# Antibody Fv variants against ribosomal protein bL17

The target, large ribosomal subunit protein bL17 from Ureaplasma parvum serovar 3: MSYINKPGKTRAWRKMVSRQQVSDVISHGSIVTTKTKAKESQRHVDHLITLAKKNTLASRRAAAAILLGTNQHSADDLLRKLFNELGPKYANRAGGYTRVIKLGNRPGDNTEEAVLQLV

The starting Fv: VH: QVQLVQSGAEVKKPGSSVKVSCKASGGTSTKVSYSWVRQAPGQGLEYLGYIITFVDFVNYNEKFKGRVTITADKSTSTAYMELSSLRSEDTAVYYCARGSSKHGSYYGGMDVWGQGTMVTVSS VL: DVVMTQSPLSLPVTLGQPASISCRSSQSLDDDRYPSSVNWFQQRPGQSPRRLIYKVSNLDSGVPDRFSGSGSGTDFTLKISRVEAEDVGVYYCMQYSSRSNTFGQGTKLEIK

Folding the sequences together gives this model.
């Protein structure tokens, strides 16, 4: 019998972890996390940059619903950084705004770590 | 066997900066991290930050925000820590320590330590 | 910000007797947002720190097997099964994650 977490709590927790990691990448340019979380967050960061390139009212609202504050930036600061800095930076790039660099497994642990960073 | 050799002791005036070097010898891996830790006289250990050399990732203790800069030169296997706007309370021994995935972790391994560099800040 | 609290801060021990040092984190290290764990370090008088134990319970090469580590969540322990004269020094726990590293205050082990 597999253990099953409470559905709402586990999903809400994973969503909050994802939003925080994505926000940390926008804020600081890179994070270290598990390879699995890095790959998952990579899709969301690339999505945010696509929204920033569109630069419409709808795309700003969509990005604001994802971003959280970080130690260095408020959520509003990150929204401004995303649309005013990162959108223009990647304007002529068709995709692939991030990379994942493998760090290997820790000793005695099958969990692989990786760096997720903006290109 | 990897050894970390740090630059010599320094005496500095308040408001100046210090840059401590940490050179790795006896190893060949470029996939390493360097952490920086200080210890004021008679006090405990205090973390400053770390760098993962092959991905140019740096993390800082927020207490030192804006005053600490950590860099590395992969070609010379040397890490650097620069502390600016020095105050008398920055008087401490500054240590570097190595990490790698094989020896625990890039961000907390600290399996090999340098000999320490005394930095004295006085007027 | 994770705070690591060591107890006791001073530990006089009779040679050959066991010693135990506790380290408590201000929040659970089982949080999976950013992987986190605990190392233990020894600093003998006048020396650089030396890692004894990594990732809670893994003994470093060259460290005597009278040292052991355990714990989870917020509570972590370093044990010395039989204290020897060479064990004199200050012991530090350290929480580490990709986002932060935090040392405990240190525990001074002395032979009484």
């Amino acid at each position: 019998m597999s253990y099953i977490n409470k559905p709402g709590k586990t999903r809400a927790w994973r969503k909050m972890v994802s939003r925080q990691q994505v926000s940390d990448v926008i804020s600081h340019g890179s994070i270290v996390t598990t390879k699995t979380k890095a790959k998952e967050s990579q899709r969301h960061v690339d999505h945010l940059i696509t929204l920033a390139k569109k630069n419409t009212l709808a795309s700003r609202r969509a990005a604001a619903a994802i971003l959280l504050g970080t130690n260095q930036h408020s959520a509003d600061d990150l929204l401004r950084k995303l649309f005013n800095e990162l959108g223009p930076k990647y304007a002529n790039r068709a995709g692939g705004y991030t990379r994942v660099i493998k760090l290997g497994n820790r000793p005695g642990d099958n969990t692989e770590e990786a760096v997720l960073q903006l290109v | 066997q990897v050894q970390l050799v740090q630059s010599g002791a320094e005496v500095k005036k308040p408001g100046s900066s210090v840059k401590v070097s940490c050179k790795a010898s006896g190893g060949t891996s470029t996939k390493v991290s360097y952490s920086w830790v200080r210890q004021a006289p008679g006090q405990g250990l205090e973390y400053l930050g770390y760098i993962i050399t092959f991905v140019d990732f740096v993390n800082y203790n927020e207490k030192f925000k804006g005053r600490v800069t950590i860099t590395a030169d992969k070609s010379t296997s040397t890490a650097y820590m620069e502390l600016s706007s020095l105050r008398s309370e920055d008087t401490a021994v500054y240590y570097c320590a190595r990490g790698s995935s094989k020896h625990g972790s890039y961000y907390g391994g600290m399996d090999v330590w340098g000999q320490g560099t005394m930095v004295t800040v006085s007027s | 910000d994770v705070v690591m609290t060591q107890s006791p801060l001073s530990l006089p021990v009779t040679l050959g007797q066991p010693a135990s040092i506790s380290c408590r984190s201000s929040q659970s290290l089982d949080d999976d947002r950013y992987p986190s764990s605990v190392n233990w370090f020894q600093q003998r008088p006048g020396q650089s720190p030396r890692r004894l134990i990594y990732k809670v319970s893994n003994l470093d090469s060259g460290v005597p097997d009278r040292f052991s580590g355990s714990g989870s969540g917020t509570d972590f322990t370093l044990k010395i099964s039989r204290v020897e004269a060479e064990d004199v020094g200050v012991y530090y726990c350290m929480q580490y994650s990709s986002r932060s590293n935090t040392f405990g205050q240190g525990t001074k082990l002395e032979i009484k």

In the starting model, the heavy chain covered target strands around Val32, Leu103 and Glu113. Light-chain CDR-L1 lay along the target's helical stretch from Trp13 to Asp24, while CDR-L2 met the loop around Asp109.

All structures and binding changes here were computed, and none was confirmed by measurement. Numbering runs sequentially along each chain and follows no antibody scheme.

## Light-chain Lys55→His

In CDR-L2, Lys55 formed a salt bridge with target Asp109 and sat close to target Arg106. Histidine tightened the predicted grip, making this the current lead. His55 rested against target Gly108 and Asp109. Removing a positive charge beside Arg106 probably mattered more than losing the salt bridge.

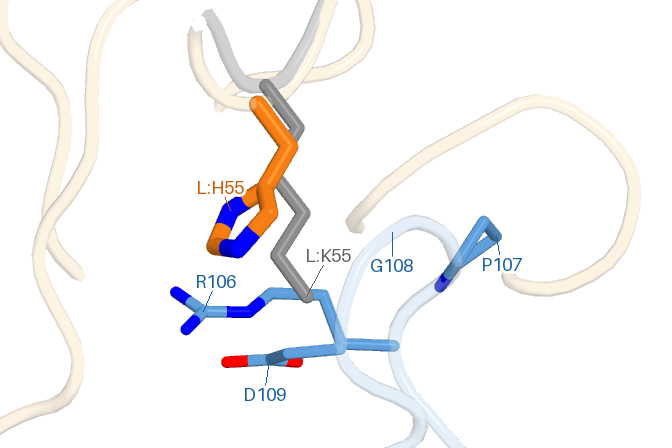
Light-chain Lys55→His beside target Arg106 to Asp109, with the old side chain gray, the new one orange and target residues blue. Dashes in these pictures mark polar contacts in a single prediction; the description keeps to bonds found in a majority of the models.

## Light-chain Arg33→Thr

Arg33 in CDR-L1 touched target Val17 and Gln20, with backbone hydrogen bonds to target Gln21 and Thr33. Following the mutation, predicted binding was enhanced, and threonine was carried forward. It kept all but the bond to target Thr33, while light-chain Asp30 and Asp31 engaged target Lys9. Losing the arginine's charge may have helped the loop approach that lysine.

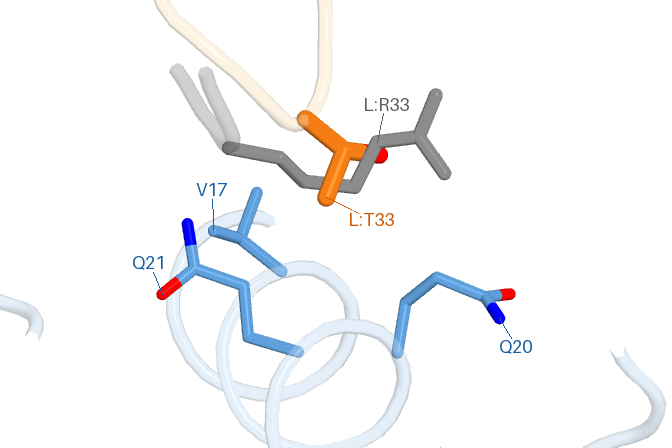
Light-chain Arg33→Thr with target Val17, Gln20 and Gln21.

## Heavy-chain Ser101→Gly

Ser101 in CDR-H3 only grazed target Leu103, Asn105 and Pro107. With glycine, the binder was predicted to grip worse, and the current lead stood. Gly101 was similarly peripheral, but heavy-chain Ser105 rearranged its contacts and the light-chain links to target Lys9 disappeared. Added loop flexibility is a possible cause.

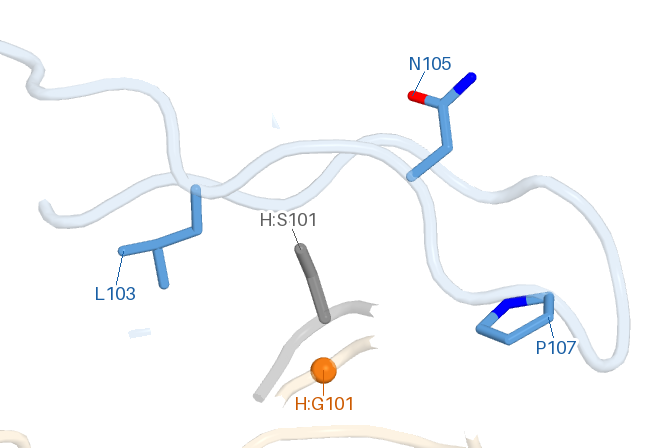
Heavy-chain Ser101→Gly with target Leu103, Asn105 and Pro107.

## Heavy-chain Phe57→Tyr + light-chain Asp32→Ser + Thr33→Tyr

Heavy-chain Phe57 lay across target Ser30, Ile31 and Val32. Light-chain Asp32 brushed target Trp13, and light-chain Thr33 touched target Val17, Gln20 and Gln21. Together the mutations tightened the modelled grip, and all three entered the current lead.

Tyr57 and Ser32 made much the same contacts as their predecessors, whereas Tyr33 also reached target Trp13 and Met16. An aromatic ring covering more of this hydrophobic helix face is a plausible explanation, though no mutation was isolated.

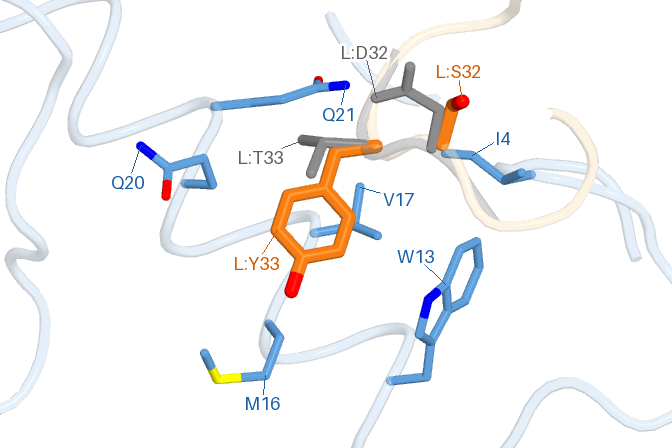
Light-chain Thr33→Tyr + Asp32→Ser with target Trp13, Met16, Val17, Gln20 and Gln21.

## Heavy-chain Tyr107→Arg + light-chain Pro35→Gly + His55→Lys

Heavy-chain Tyr107 rested on target Val32 and hydrogen-bonded to target Arg106 and Glu113. Light-chain Pro35 touched target Thr34, and His55 met target Gly108 and Asp109. Following these mutations, predicted binding was greatly reduced, and none was kept.

The Fv shifted, and Gly35 barely reached the target. Arg107 and Lys55 formed salt bridges with target Glu113 and Asp109 respectively, but both sat near target Arg106. Repulsion and a looser CDR-L1 could each have contributed.

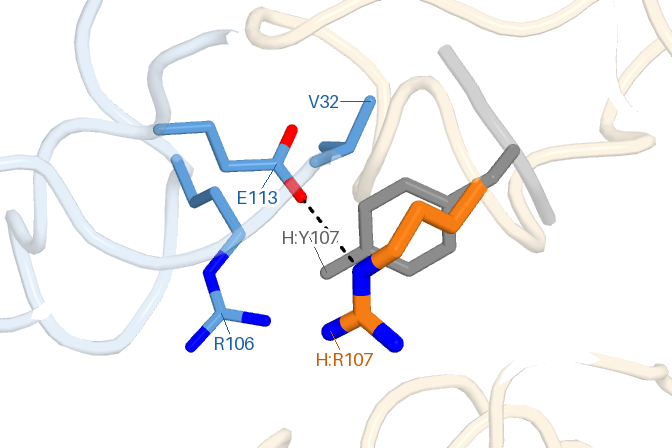
Heavy-chain Tyr107→Arg with target Val32, Arg106 and Glu113.

## Light-chain Tyr34→Thr

Tyr34 nestled against target Gln21, Ile31 and Thr33 and hydrogen-bonded to target Asp24. With threonine, the computed grip was far worse, so tyrosine stayed. Thr34 merely brushed target Lys37, and the Fv moved. The short side chain apparently could not span helix and strand as tyrosine had.

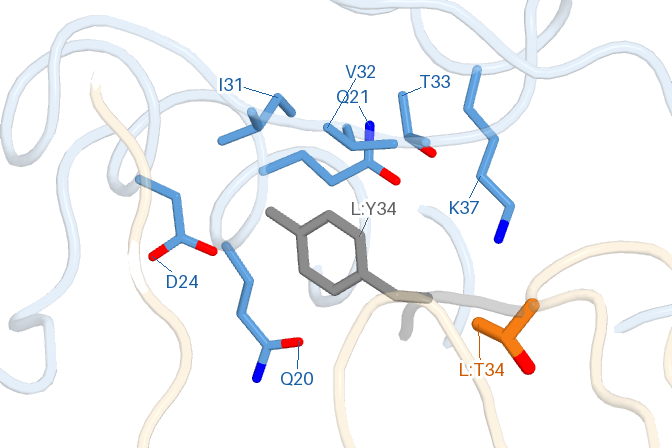
Light-chain Tyr34→Thr with target Gln21, Asp24, Ile31, Thr33 and Lys37.

## Light-chain Val56→Ile

Val56 in CDR-L2 had no consistent target contact. Isoleucine left the predicted grip about as it was and was not adopted. Ile56 reached target Ser2 and the heavy chain picked up target Gln72, but heavy-chain Tyr107 came off target Val32. These changes may have offset one another.

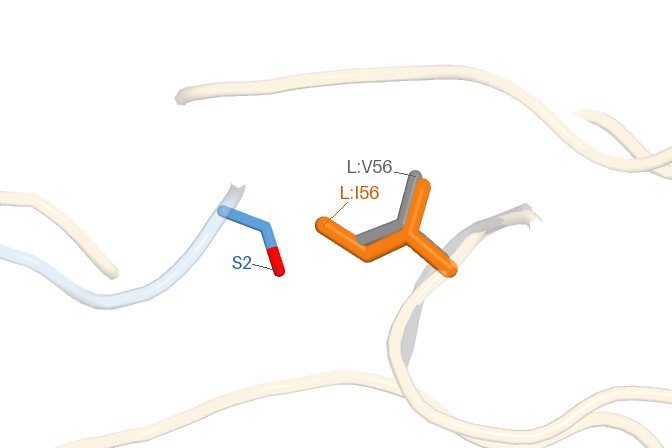
Light-chain Val56→Ile with target Ser2.

## Heavy-chain Tyr57→Ala

Tyr57 in CDR-H2 covered target Ser30, Ile31 and Val32. Following truncation to alanine, predicted binding was reduced, and the design was dropped. Ala57 made only glancing contact with Ser30, and light-chain Arg99 lost its salt bridge to target Asp24. This strand seems to suit a broad ring, as both phenylalanine and tyrosine had covered it.

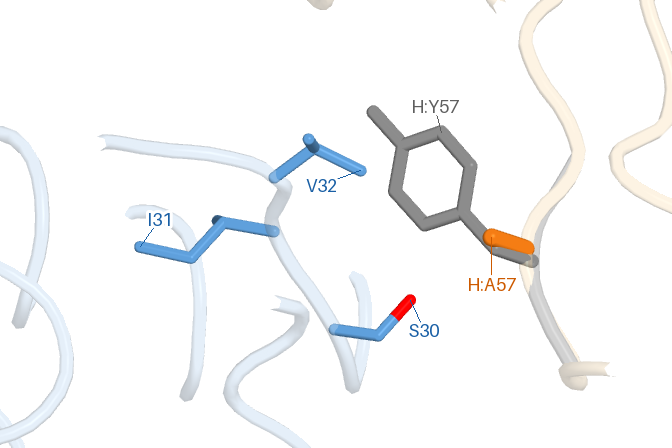
Heavy-chain Tyr57→Ala with target Ser30, Ile31 and Val32.

## Heavy-chain Tyr107→His + light-chain Asp30→Gln + Ser98→Phe

Heavy-chain Tyr107 linked target Val32, Arg106 and Glu113. Light-chain Asp30 made a backbone hydrogen bond to target Lys9, and Ser98 bonded to the backbone of target Val32. With all three replaced, the binder was expected to grip worse, and the current lead was retained.

The binding position shifted, His107 and Gln30 only skimmed the target, and Phe98 found no lasting contact. Lost hydrogen bonds probably mattered, but the cost cannot be assigned to one mutation.

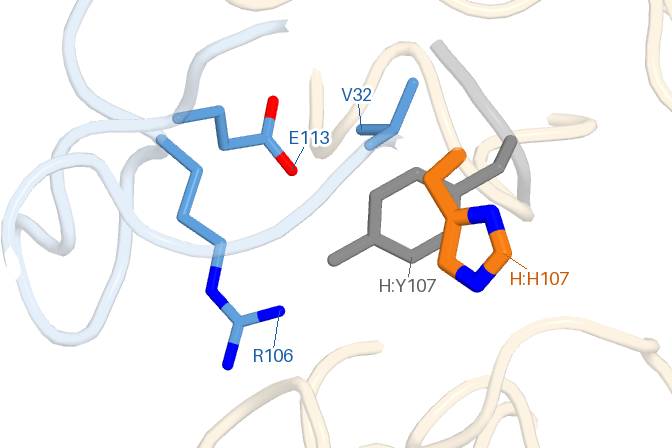
Heavy-chain Tyr107→His with target Val32, Arg106 and Glu113.

## Light-chain His55→Lys

His55 lay against target Gly108 and Asp109. Restoring lysine alone loosened the predicted grip, so histidine stayed. Lys55 regained the Asp109 salt bridge but again sat near target Arg106, which lost contacts with heavy-chain Ser105 and Tyr107. This supported the idea that positive charge here is unfavorable.

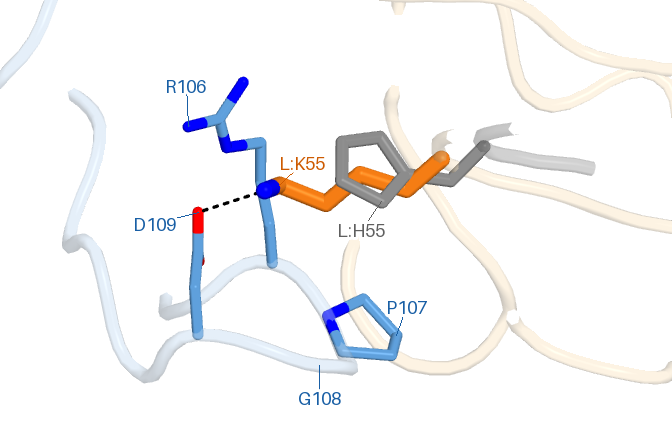
Light-chain His55→Lys with target Arg106, Pro107, Gly108 and Asp109.

## Heavy-chain Tyr107→Gln

Tyr107 combined packing against target Val32 and Glu113 with hydrogen bonds to target Arg106 and Glu113. Following the change to glutamine, predicted binding was slightly reduced, and tyrosine was retained. Gln107 kept the Val32 contact but neither bond, suggesting that the bonds added only a modest benefit.

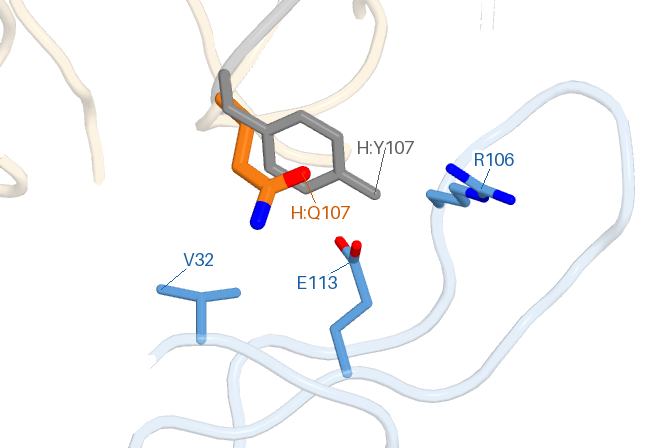
Heavy-chain Tyr107→Gln with target Val32, Arg106 and Glu113.

## Heavy-chain Ser101→Asn + light-chain Asp30→Trp + Tyr33→Trp

Heavy-chain Ser101 skirted target Leu103, light-chain Asp30 bonded to target Lys9, and light-chain Tyr33 covered the target helix. With these mutations, the modelled grip was worse, and the design was set aside.

Asn101 gained a hydrogen bond to the Leu103 backbone, but Trp30 lost the Lys9 bond and Trp33 kept only target Met16 and Val17. The bulky indoles may have fitted CDR-L1 poorly, although neither was tested alone.

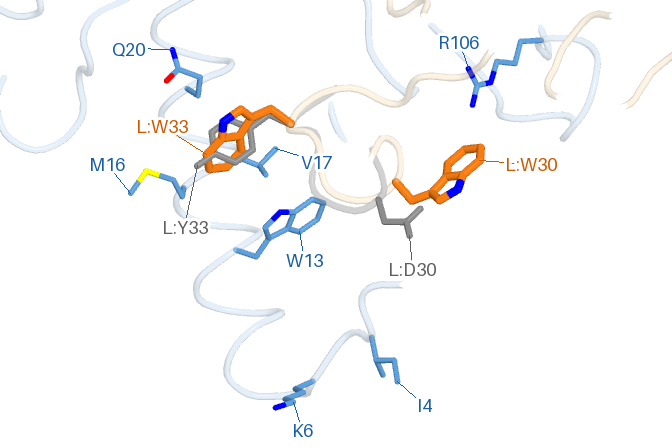
Light-chain Tyr33→Trp + Asp30→Trp with target Trp13, Met16, Val17, Gln20 and Arg106.

## Heavy-chain Tyr106→Ile

Tyr106 in CDR-H3 leaned on target Leu103. Isoleucine loosened the predicted grip sharply and was rejected. Ile106 still touched Leu103 and added packing and a backbone hydrogen bond with target Glu113, so its own contacts do not explain the result. The branched side chain may have reseated the loop, since the Fv shifted and lost heavy-chain contacts with target Arg106 and Val115.

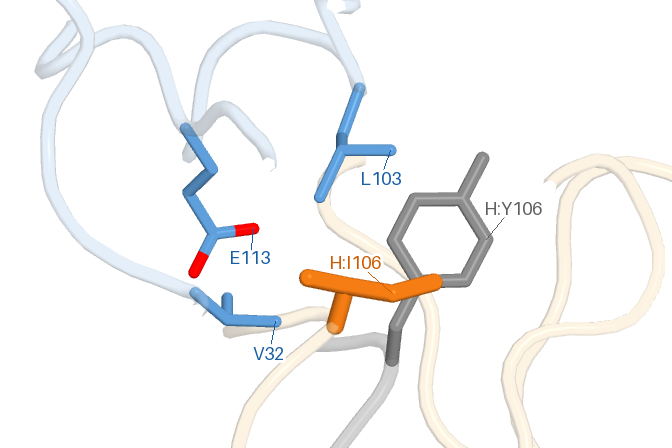
Heavy-chain Tyr106→Ile with target Val32, Leu103 and Glu113.

## Heavy-chain Thr53→Ser + Tyr57→Phe + light-chain His55→Lys

Heavy-chain Thr53 had no stable target contact, Tyr57 covered target Ser30 to Val32, and light-chain His55 met target Gly108 and Asp109. Following the mutations, computed binding was reduced, and the current lead stood.

Ser53 remained unengaged, while Phe57 kept the strand contacts and added target His28. Lys55 again approached target Arg106. Its unfavorable prediction alone makes it a likely contributor, leaving the heavy-chain effects unresolved.

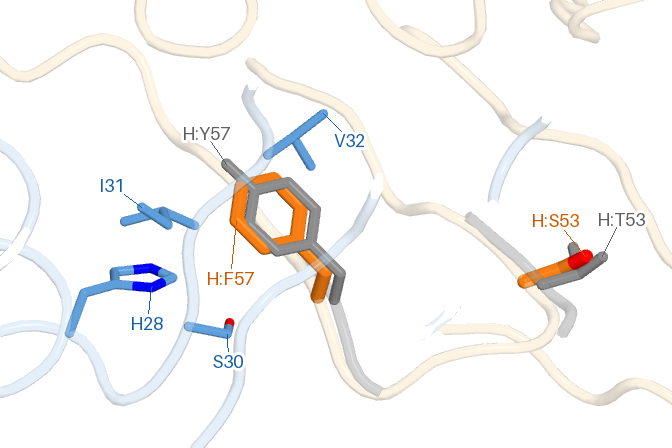
Heavy-chain Tyr57→Phe + Thr53→Ser with target His28, Ser30, Ile31 and Val32.

## Light-chain Tyr54→Asn

Framework residue Tyr54 rested on target Pro107. With asparagine, the binder was predicted to grip about the same, and the mutation was not carried forward. Asn54 only brushed target Pro107 and Gly108. Either the ring contributed little, or new contacts elsewhere, such as light-chain Asp31 against target Trp13, compensated.

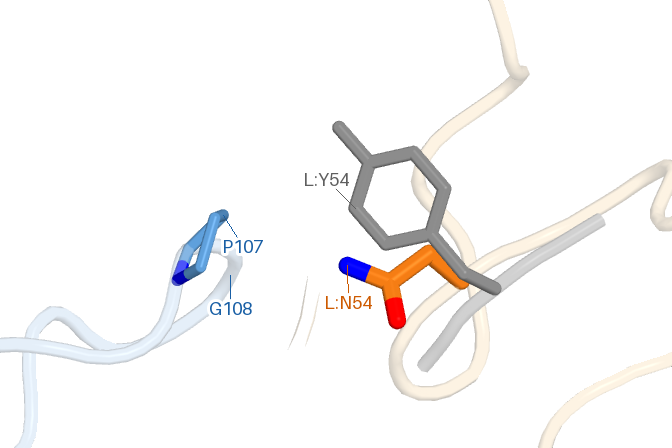
Light-chain Tyr54→Asn with target Pro107 and Gly108.

## The best design and what bL17 favors

The best design carried heavy-chain Phe57→Tyr + light-chain Asp32→Ser + Arg33→Tyr + Lys55→His. It was predicted to bind far better than the start, with a confidently modelled interface.

Its sequence: VH: QVQLVQSGAEVKKPGSSVKVSCKASGGTSTKVSYSWVRQAPGQGLEYLGYIITFVDYVNYNEKFKGRVTITADKSTSTAYMELSSLRSEDTAVYYCARGSSKHGSYYGGMDVWGQGTMVTVSS VL: DVVMTQSPLSLPVTLGQPASISCRSSQSLDDSYYPSSVNWFQQRPGQSPRRLIYHVSNLDSGVPDRFSGSGSGTDFTLKISRVEAEDVGVYYCMQYSSRSNTFGQGTKLEIK

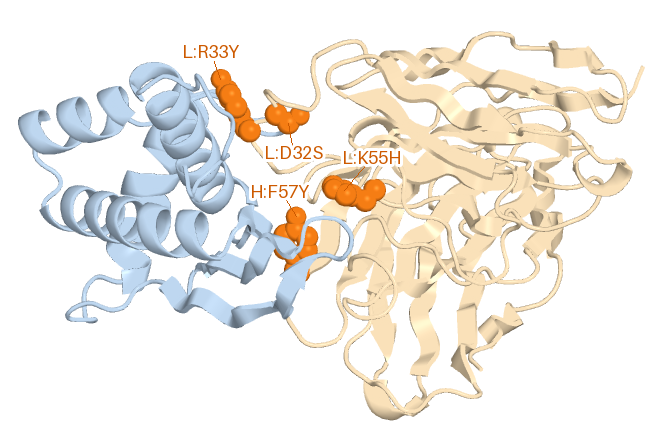
The final complex, with the target pale blue, the binder pale orange and side chains that differ from the start as orange spheres.

The predictions favored aromatic side chains across the helix and strands. The clearest cases were light-chain Tyr34, bridging target Asp24 and Ile31, and heavy-chain Tyr106 on target Leu103, followed by a ring at heavy-chain 57 over target Ser30 to Val32. Heavy-chain Tyr107 had a slight edge over glutamine. Light-chain Tyr33 on the helix and a small hydrogen-bonding residue at light-chain 98 also looked favorable, though only on evidence from combined mutations.

The models also preferred largely neutral side chains to positive ones at light-chain 33 and 55. They argued against glycine at heavy-chain 101, against shrinking the central aromatic residues, and against positive charge beside target Arg106, even where it formed a salt bridge.